# A minibinder on the surface of 6-phosphogluconolactonase

The surface this binder covers combines an exposed strand near the target's N-terminus with a neighbouring patch of helix and loop. The target is 6-phosphogluconolactonase from Neoptera, possibly a single domain of it.

Target sequence: MTSKVISVYENTQKLGAELAKNLSELANDVLAEGGNAVFKIGLSGGSVVSLLSEYLAKVETDWPKWRFFFCDERLVEFSDPESTYAQYRDKFINNLPISEDQFIKINPQLSVDEAARDYIQKMSVYFAPYDLPRFDALILGVGPDGHTCSLFPGHKLCEETSVWVAPISDSPKPPPSRITFTFPILNNARYIAFIATGSSKADILKRILKDGEPLPANCVQPVNGSVQWLLDETAAKLLQEETSL

Starting binder, 69 residues: VREYTLPPDEPFKRMYRWLIREARKAGDPDVREDLLSKLEELVEEVKDKPHLQPEYRKGLRFIREMRRR

Modelled complex:
């Protein structure tokens, strides 16, 4: 069983600074092994893109040793504003001393089934053969329905255990075609940071964290890792009655 | 920053209580069976954890009783 740390920050600025600090410390620990070690981080889209870009720029780390993956990704051209890679490219390249080849990207020209298989192949370069990939950090969001990545409540992919990355063509939220990490990959990570800010998140956070409703985000429980929920005060407003501190 | 840590078993115990409560309330047999199947999967994860044997055994007993109805 995995414990959960719930951290409630006065504002998004303090949240962003702490997230960046956590990631830089984890990266420094991983990279202290030397040699060919790289820091493997999985990214989600949404409001966290700007937060990471701003606050990661303020920490010191061996940036050339970072490798960026996508926990899920819309199967669209990189010119499309729905592309998660495009959002990170536009923010990160100007703010961090990194290059585009440090991102492990989908091939948007493929069918969704082929894109998932292609992404598995690209990922396999960074992990030992026959091992389940173990990411150093995954940055996840939560939707109003409790989905994370493209693992939606009631969707058959929530029961997928045989592949690392799965295609989805019937995503309830547009665009409908995406690739997504599966629960085996999420639950093998070293560190999971769920980022949720703003009052629109209050209801779903109560359902997941207080009530215990087994929605997809609440089923992320790393076997040999840690989970931290980083929240601002308005997102956490229905959690105020917790007495665990 | 305000921080609090749910102990290692608390996420499991919250899901366990939620599923039992909702399965007991469910009027639609298909909804109830879905909830019972989820509860069964959940308690199977702790079958080899001595300190959670009460939940494992009680959960399986609850599922058996509800499926008889």
């Amino acid at each position: 069983m995995t414990s959960k740390v719930i951290s409630v920050y006065e504002n998004t600025q303090k949240l962003g600074a702490e997230l960046a600090k956590n990631l830089s410390e984890l990266a420094n620990d991983v990279l202290a092994e030397g040699g060919n070690a790289v820091f493997k981080i999985g990214l989600s889209g949404g409001s966290v893109v700007s937060l990471l870009s701003e606050y990661l720029a303020k920490v010191e780390t061996d940036w050339p040793k970072w490798r960026f993956f996508f926990c899920d990704e819309r199967l669209v051209e990189f010119s499309d504003p729905e592309s998660t890679y495009a959002q990170y490219r536009d923010k990160f390249i100007n703010n961090l001393p990194i290059s585009e080849d440090q991102f492990i990207k989908i091939n948007p020209q493929l069918s969704v089934d082929e894109a998932a298989r292609d992404y598995i192949q690209k990922m396999s370069v960074y992990f030992a053969p026959y091992d389940l990939p173990r990411f150093d950090a995954l940055i996840l969001g939560v939707g109003p329905d409790g989905h994370t990545c493209s693992l939606f409540p009631g969707h058959k992919l929530c029961e997928e255990t045989s592949v690392w990355v799965a295609p989805i063509s019937d995503s309830p939220k547009p665009p409908p075609s995406r690739i997504t990490f599966t629960f085996p990959i999420l639950n093998n990570a070293r560190y999971i940071a769920f980022i949720a800010t703003g009052s629109s998140k209050a209801d779903i956070l109560k359902r997941i964290l207080k009530d215990g409703e087994p929605l997809p985000a609440n089923c992320v429980q790393p076997v040999n890792g840690s989970v931290q929920w980083l929240l601002d005060e308005t997102a956490a407003k229905l959690l105020q009655e917790e007495t665990s501190l | 920053v305000r921080e609090y840590t749910l102990p290692p078993d608390e996420p499991f115990k919250r899901m366990y209580r939620w599923l039992i409560r909702e399965a007991r309330k469910a009027g639609d047999p298909d909804v109830r069976e879905d909830l019972l199947s989820k509860l069964e999967e959940l308690v199977e994860e702790v079958k080899d954890k001595p300190h959670l044997q009460p939940e494992y055994r009680k959960g399986l007993r609850f599922i058996r009783e509800m499926r008889r109805r």

All structures here are computed, and each swap's effect is inferred from how a model rates the interface, not measured.

The binder's first strand pairs with target Lys4, Ile6 and Val8, while its first helix reaches the target's Leu209 to Asn218 stretch. Each mutant is made from, and compared with, the parent sequence, meaning the best design so far. Swaps always refer to the binder.

## The strand pairing and its surroundings

What does V1I+W18Q do to the starting design?

Prediction: The mutant ranks far worse and has no reliable placement on the target. In the parent sequence, binder Val1 rests against target Ser7 and Tyr9, while binder Trp18 covers the target's Asp211 to Pro214 segment. Glutamine probably cannot replace that broad ring, though the larger isoleucine may also contribute.

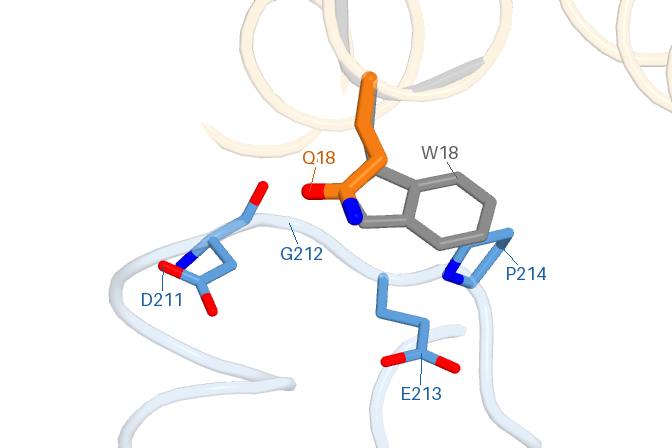
W18Q overlaid on the parent pose, with the old side chain gray, the new one orange, and target Asp211, Gly212, Glu213 and Pro214 blue. Dashes in these pictures mark polar contacts in a single prediction; a bond that most other predictions lack is treated as absent in the text.

How does V1R+T5Q fare?

Prediction: It ranks far worse, and its new contacts are uncertain. Binder Thr5 only grazes target Ser3, Lys4 and Val5. The long, charged arginine may suit target Ser7 and Tyr9 less than compact valine does, but the two effects cannot be separated.

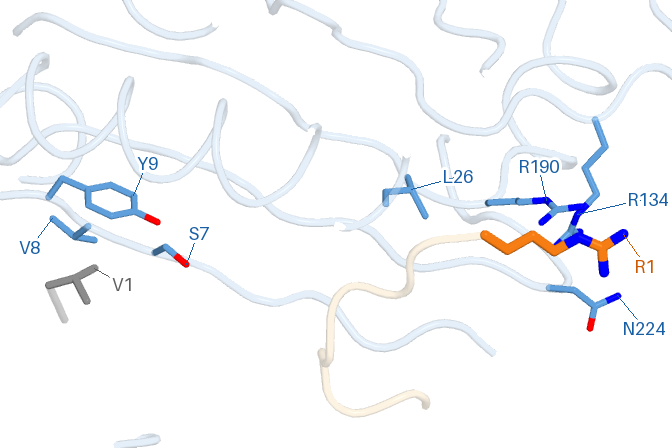
V1R overlaid on the parent pose, with target residues including Ser7, Val8 and Tyr9.

What follows from L6H+D9S?

Prediction: This pair ranks far worse, with no dependable binding geometry. Binder Leu6 makes a backbone hydrogen bond with target Lys4 and lies against Lys4 and Ile6, whereas binder Asp9 hardly reaches target Met1. Polar histidine may be a poor substitute on that greasy surface.

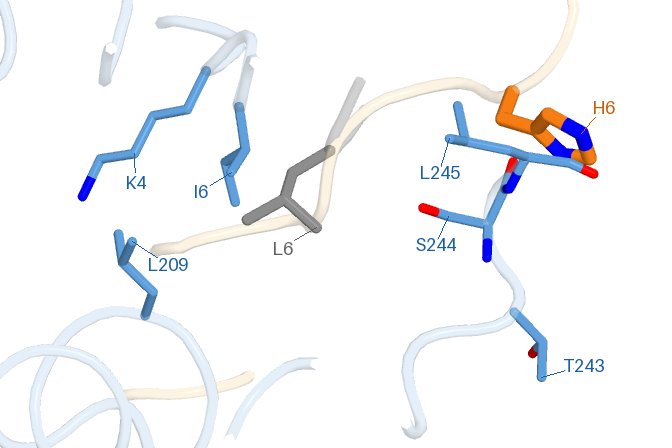
L6H overlaid on the parent pose, with target residues including Lys4, Ile6 and Leu209.

Where does T5Y+D9V rank?

Prediction: Far worse than the parent sequence, and the model cannot place it convincingly. Binder Thr5 merely brushes the target strand, as binder Asp9 does target Met1, so the old contacts do not explain the drop.

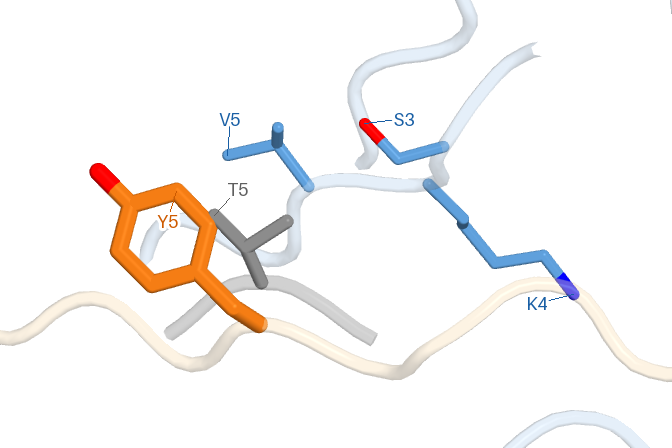
T5Y with target Ser3, Lys4 and Val5.

## The face of the first helix

What is the effect of R14K+L19M?

Prediction: The mutant ranks far worse, and its position becomes uncertain. Binder Arg14 originally hydrogen-bonds to the backbone of target Leu209, and binder Leu19 leans on target Pro214. Lysine keeps the charge and methionine the hydrophobicity, which suggests that shape matters at one or both sites.

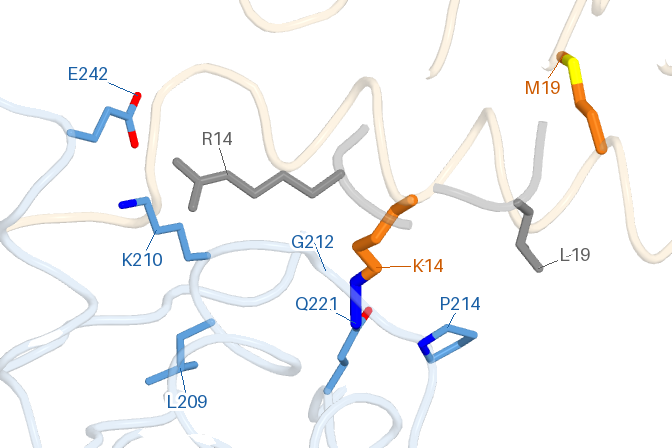
R14K+L19M with target residues including Leu209, Lys210 and Pro214.

How does the design respond to F12M+R14A?

Prediction: It ranks far worse, without a trustworthy complex. The swaps remove the binder's Phe12 ring, which meets target Met1, and the side chain that bonds to target Leu209. Either loss could be responsible.

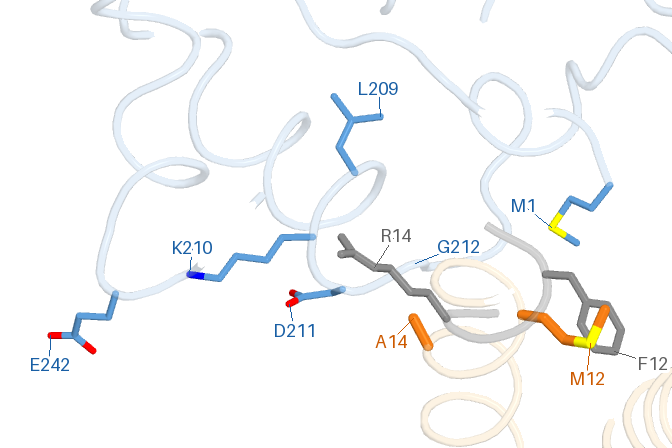
F12M+R14A with target residues including Met1, Leu209 and Lys210.

## The strand's side chains and the target's N-terminus

What happens with Y4F+T5I?

Prediction: This mutant ranks better and becomes the parent sequence. Binder Phe4 keeps tyrosine's backbone hydrogen bond and packing with target Ile6, and now meets target Val8 and Thr243 instead of Leu245. Binder Ile5, like threonine, only skims the target. Dropping the hydroxyl may suit the ring's largely nonpolar neighbours, and isoleucine may steady the strand, but neither swap is tested alone.

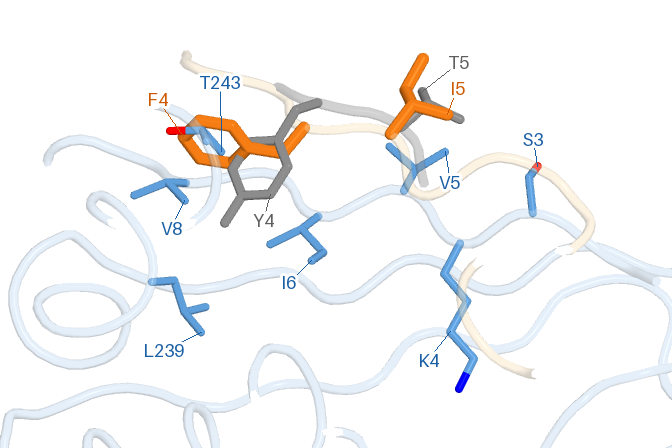
Y4F+T5I with target residues including Val5, Ile6, Val8 and Thr243.

How does V1G+I5T compare?

Prediction: It ranks far worse and lacks a credible pose. Glycine removes the side chain that meets target Ser7 and Tyr9, while threonine reverses the earlier swap at a lightly touching position. Lost packing and a more flexible binder N-terminus are plausible causes.

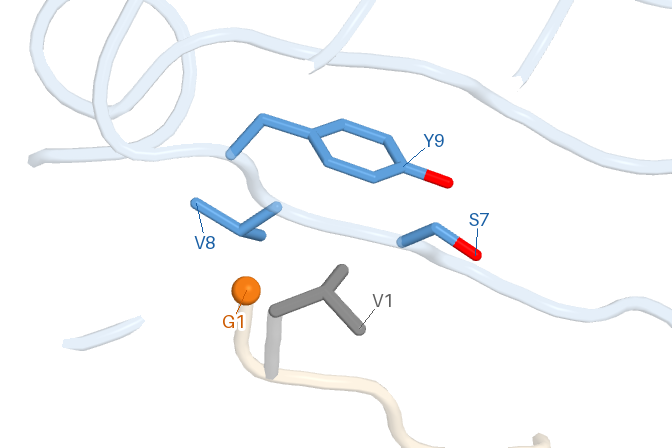
V1G with target Ser7, Val8 and Tyr9.

What comes of R2K+L6K?

Prediction: The pair ranks far worse, leaving its contacts unresolved. Binder Arg2 pairs with the backbone of target Val8, forms a salt bridge with target Glu233 and touches target Gln240. Lysine may reproduce this poorly, and at binder position 6 it brings charge where leucine meets target Lys4 and Ile6.

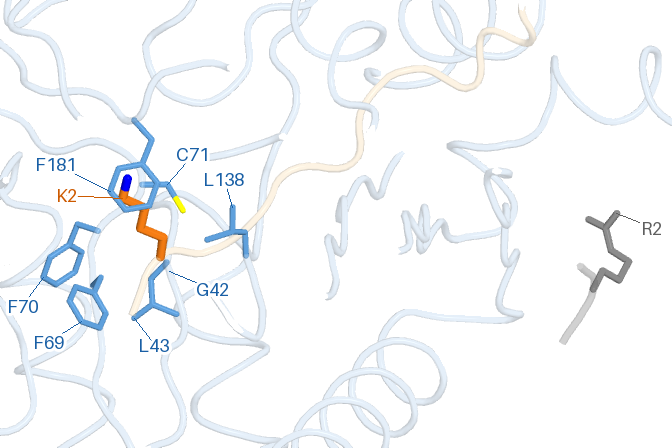
R2K overlaid on the parent pose, with target residues including Leu43, Phe69 and Phe70.

What does D9V+F12W change?

Prediction: The design ranks far worse, and no clear docking emerges. Binder Asp9 and Phe12 both lie against target Met1 in this parent sequence. Branched valine may disturb the helix, or tryptophan may be too bulky.

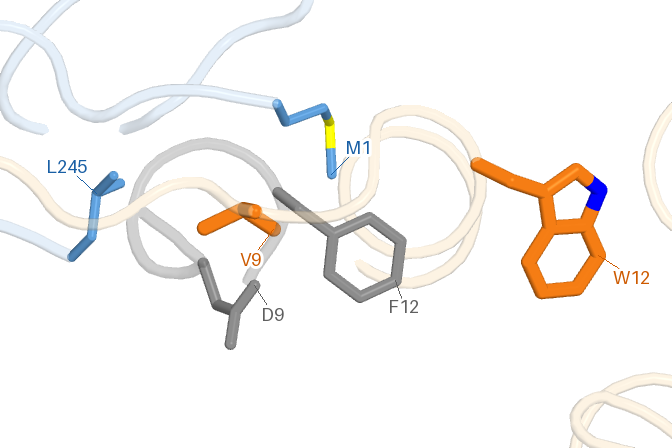
D9V+F12W with target Met1 and Leu245.

Where does V1F+R2T land?

Prediction: It ranks far worse, with its placement in doubt. Short, neutral threonine cannot form arginine's salt bridge to target Glu233, and phenylalanine may crowd valine's site beside target Ser7 and Tyr9.

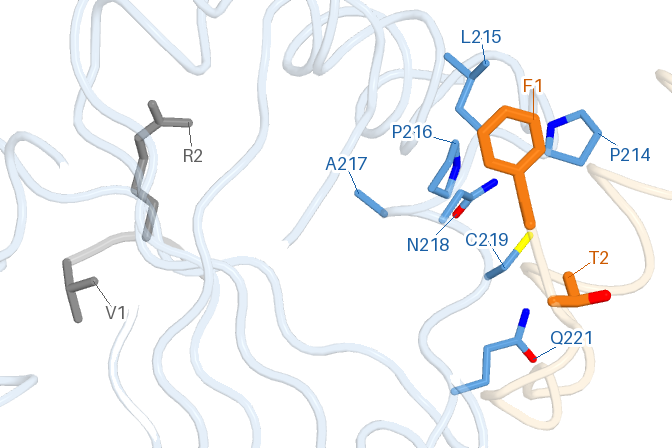
V1F+R2T overlaid on the parent pose, with target residues including Pro214, Asn218 and Gln221.

How does F4L+P7N perform?

Prediction: This mutant ranks far worse and cannot be positioned reliably. Leucine may not fill the space that binder Phe4 occupies against target Ile6, Val8 and Thr243. Binder Pro7 scarcely meets target Ser3, but its rigidity could help connect strand to helix.

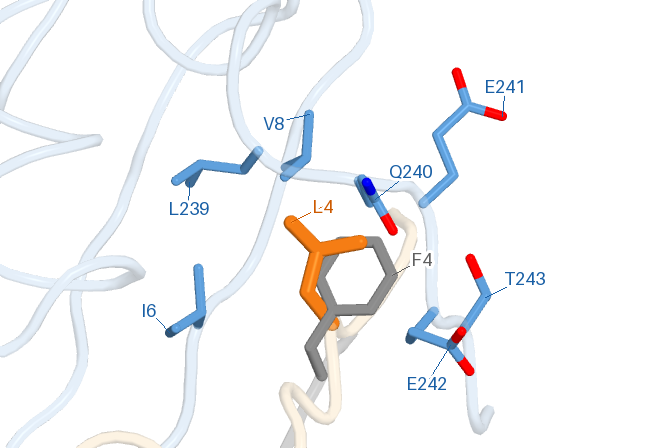
F4L with target residues including Ile6, Val8 and Thr243.

## The rim around target Leu209

What results from R14Q+V46K?

Prediction: It ranks about the same, so the parent sequence stays. Binder Gln14 loses arginine's hydrogen bond to target Leu209 and only grazes that region, while binder Lys46 gives up valine's faint contact with target Met1. Binder Ile5 gains packing against target Val5, but binder Phe4 and Pro8 lose theirs against target Val8 and Ser3, respectively. The arginine's hydrogen bond therefore appears dispensable here.

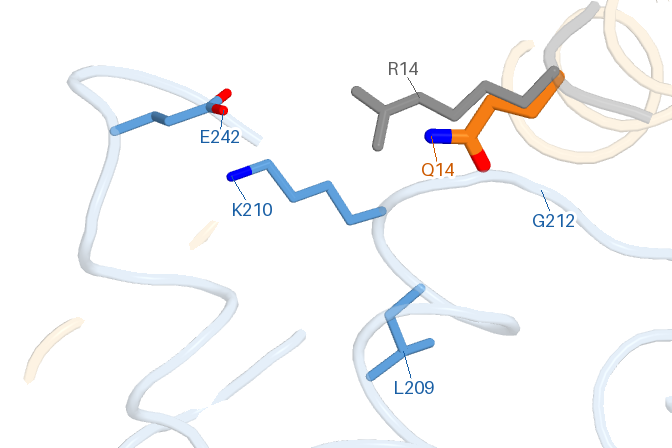
R14Q with target Leu209, Lys210, Gly212 and Glu242.

And what of V1Y+R14T?

Prediction: The mutant ranks far worse, with no convincing arrangement on the target. Since glutamine is tolerated at binder position 14, losing the bond to target Leu209 seems an insufficient explanation. Tyrosine may fit badly beside target Ser7 and Tyr9, or threonine may weaken the helix.

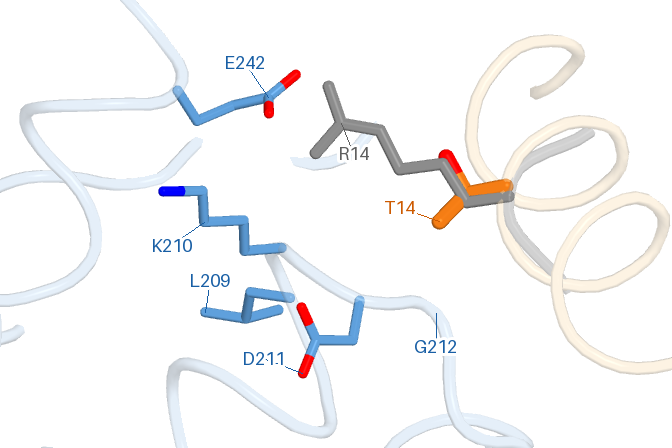
R14T overlaid on the parent pose, with target residues including Leu209, Lys210 and Asp211.

## Along target Ser3 to Tyr9

How does R2H+E3G turn out?

Prediction: It ranks far worse, and its interface is uncertain. Histidine is unlikely to preserve arginine's salt bridge with target Glu233. Glycine removes the binder Glu3 side chain, which touches and hydrogen-bonds to target Ser7, and may also loosen the strand.

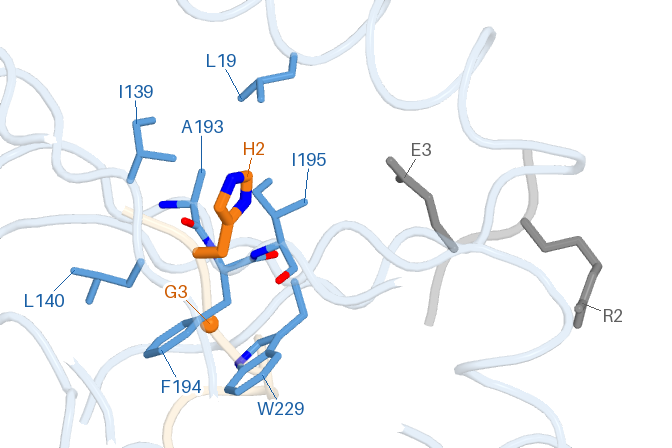
R2H+E3G overlaid on the parent pose, with target residues including Ile139, Phe194 and Trp229.

What does I5Y+P8V bring?

Prediction: This combination ranks far worse, without a well-defined pose. Binder Ile5 has little contact with the target, while binder Pro8 sits against target Ser3. Proline may help start the helix, although tyrosine at position 5 also appears in an earlier poorly ranked mutant.

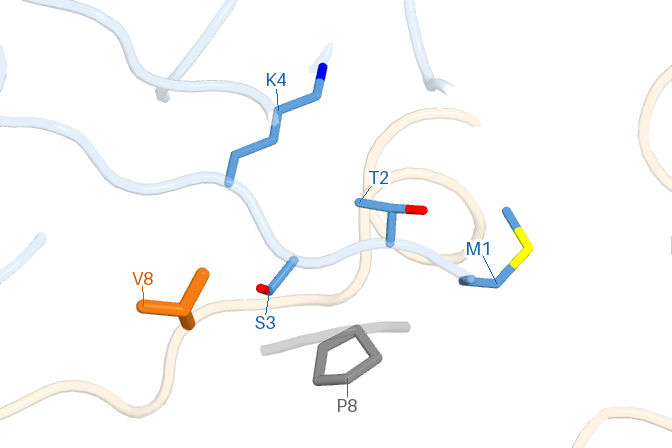
P8V overlaid on the parent pose, with target Met1, Thr2, Ser3 and Lys4.

Where does E3T+P11V stand?

Prediction: It ranks far better and becomes the parent sequence. Binder Thr3 keeps glutamate's hydrogen bond to target Ser7 without the packing, and binder Val11 meets target Lys4 as proline does. Binder Leu42 gains contact with target Met1, while binder Met15 loses target Pro214. These modest shifts hardly explain so large a gain. Threonine favors strands, and replacing proline restores a backbone hydrogen-bond donor in the helix, so either swap may support the fold.

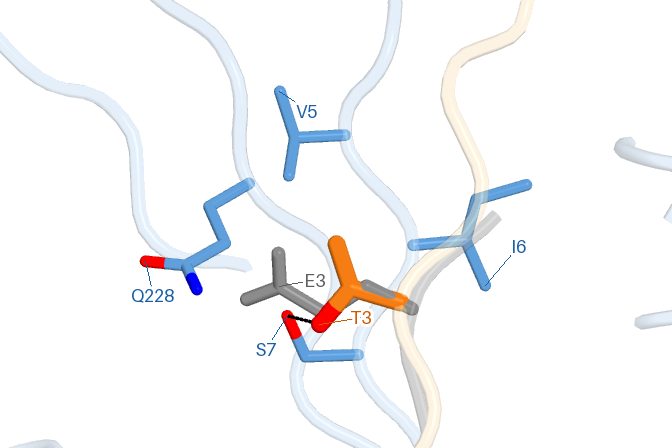
E3T with target Val5, Ile6, Ser7 and Gln228.

What is the outcome of V1L+F12L?

Prediction: The mutant ranks far worse. Binder Leu1 still lies against target Ser7 and Tyr9, and binder Leu12 presses on target Met1, which Phe12 only brushes in this parent sequence. However, binder Thr3 loses its hydrogen bond to target Ser7, and binder Leu42 loses target Met1. The swaps may keep their own contacts at the expense of others.

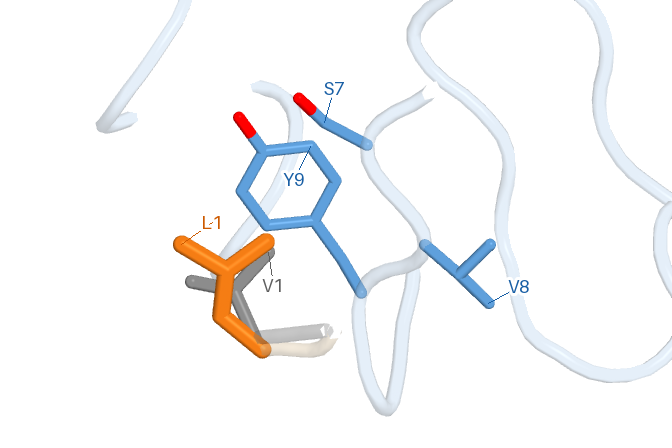
V1L with target Ser7, Val8 and Tyr9.

## The whole interface

The best design carries E3T+Y4F+T5I+P11V. It ranks far better than the start, and its interface is predicted with confidence.

Final binder: VRTFILPPDEVFKRMYRWLIREARKAGDPDVREDLLSKLEELVEEVKDKPHLQPEYRKGLRFIREMRRR

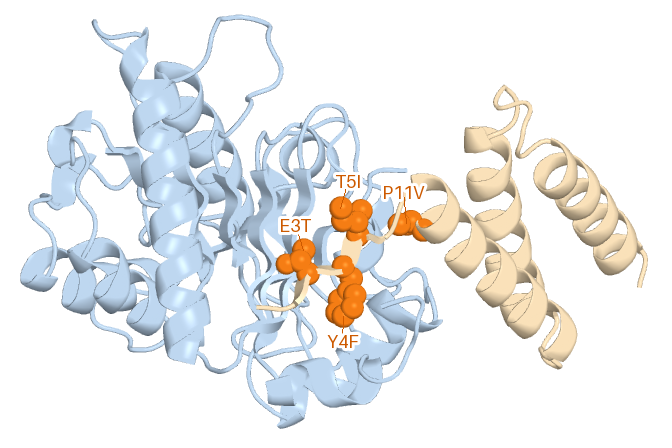
The final complex, with the target pale blue, the binder pale orange and the side chains changed by E3T+Y4F+T5I+P11V as orange spheres.

The predictions favor a binder strand whose positions 2, 4 and 6 pair with the backbone of target Val8, Ile6 and Lys4. Along it, they favor compact Val1 against target Ser7 and Tyr9, Arg2 for the salt bridge to target Glu233, Thr3 for the hydrogen bond to target Ser7, and then nonpolar binder Phe4, Ile5 and Leu6.

On the binder's helices, the favored arrangement puts Pro8 and Leu42 against the target's N-terminus, Val11 against target Lys4 and Met15 against target Asn218. Binder Trp18 lays a broad ring over the loop around target Pro214, with hydrophobic binder Leu19 alongside. Binder Arg14 bonds to the backbone of target Leu209 and Lys210, although glutamine is tolerated there in an earlier mutant.

The predictions disfavor mutants that enlarge or remove the side chain of binder Val1, replace binder Arg2, Phe12 or Trp18, or put a polar residue at binder position 6. Because every mutant carries two swaps, these preferences are inferences from pairs. Together they point to preserving the strand pairing and its nonpolar packing, with side chains that also suit the binder's own fold.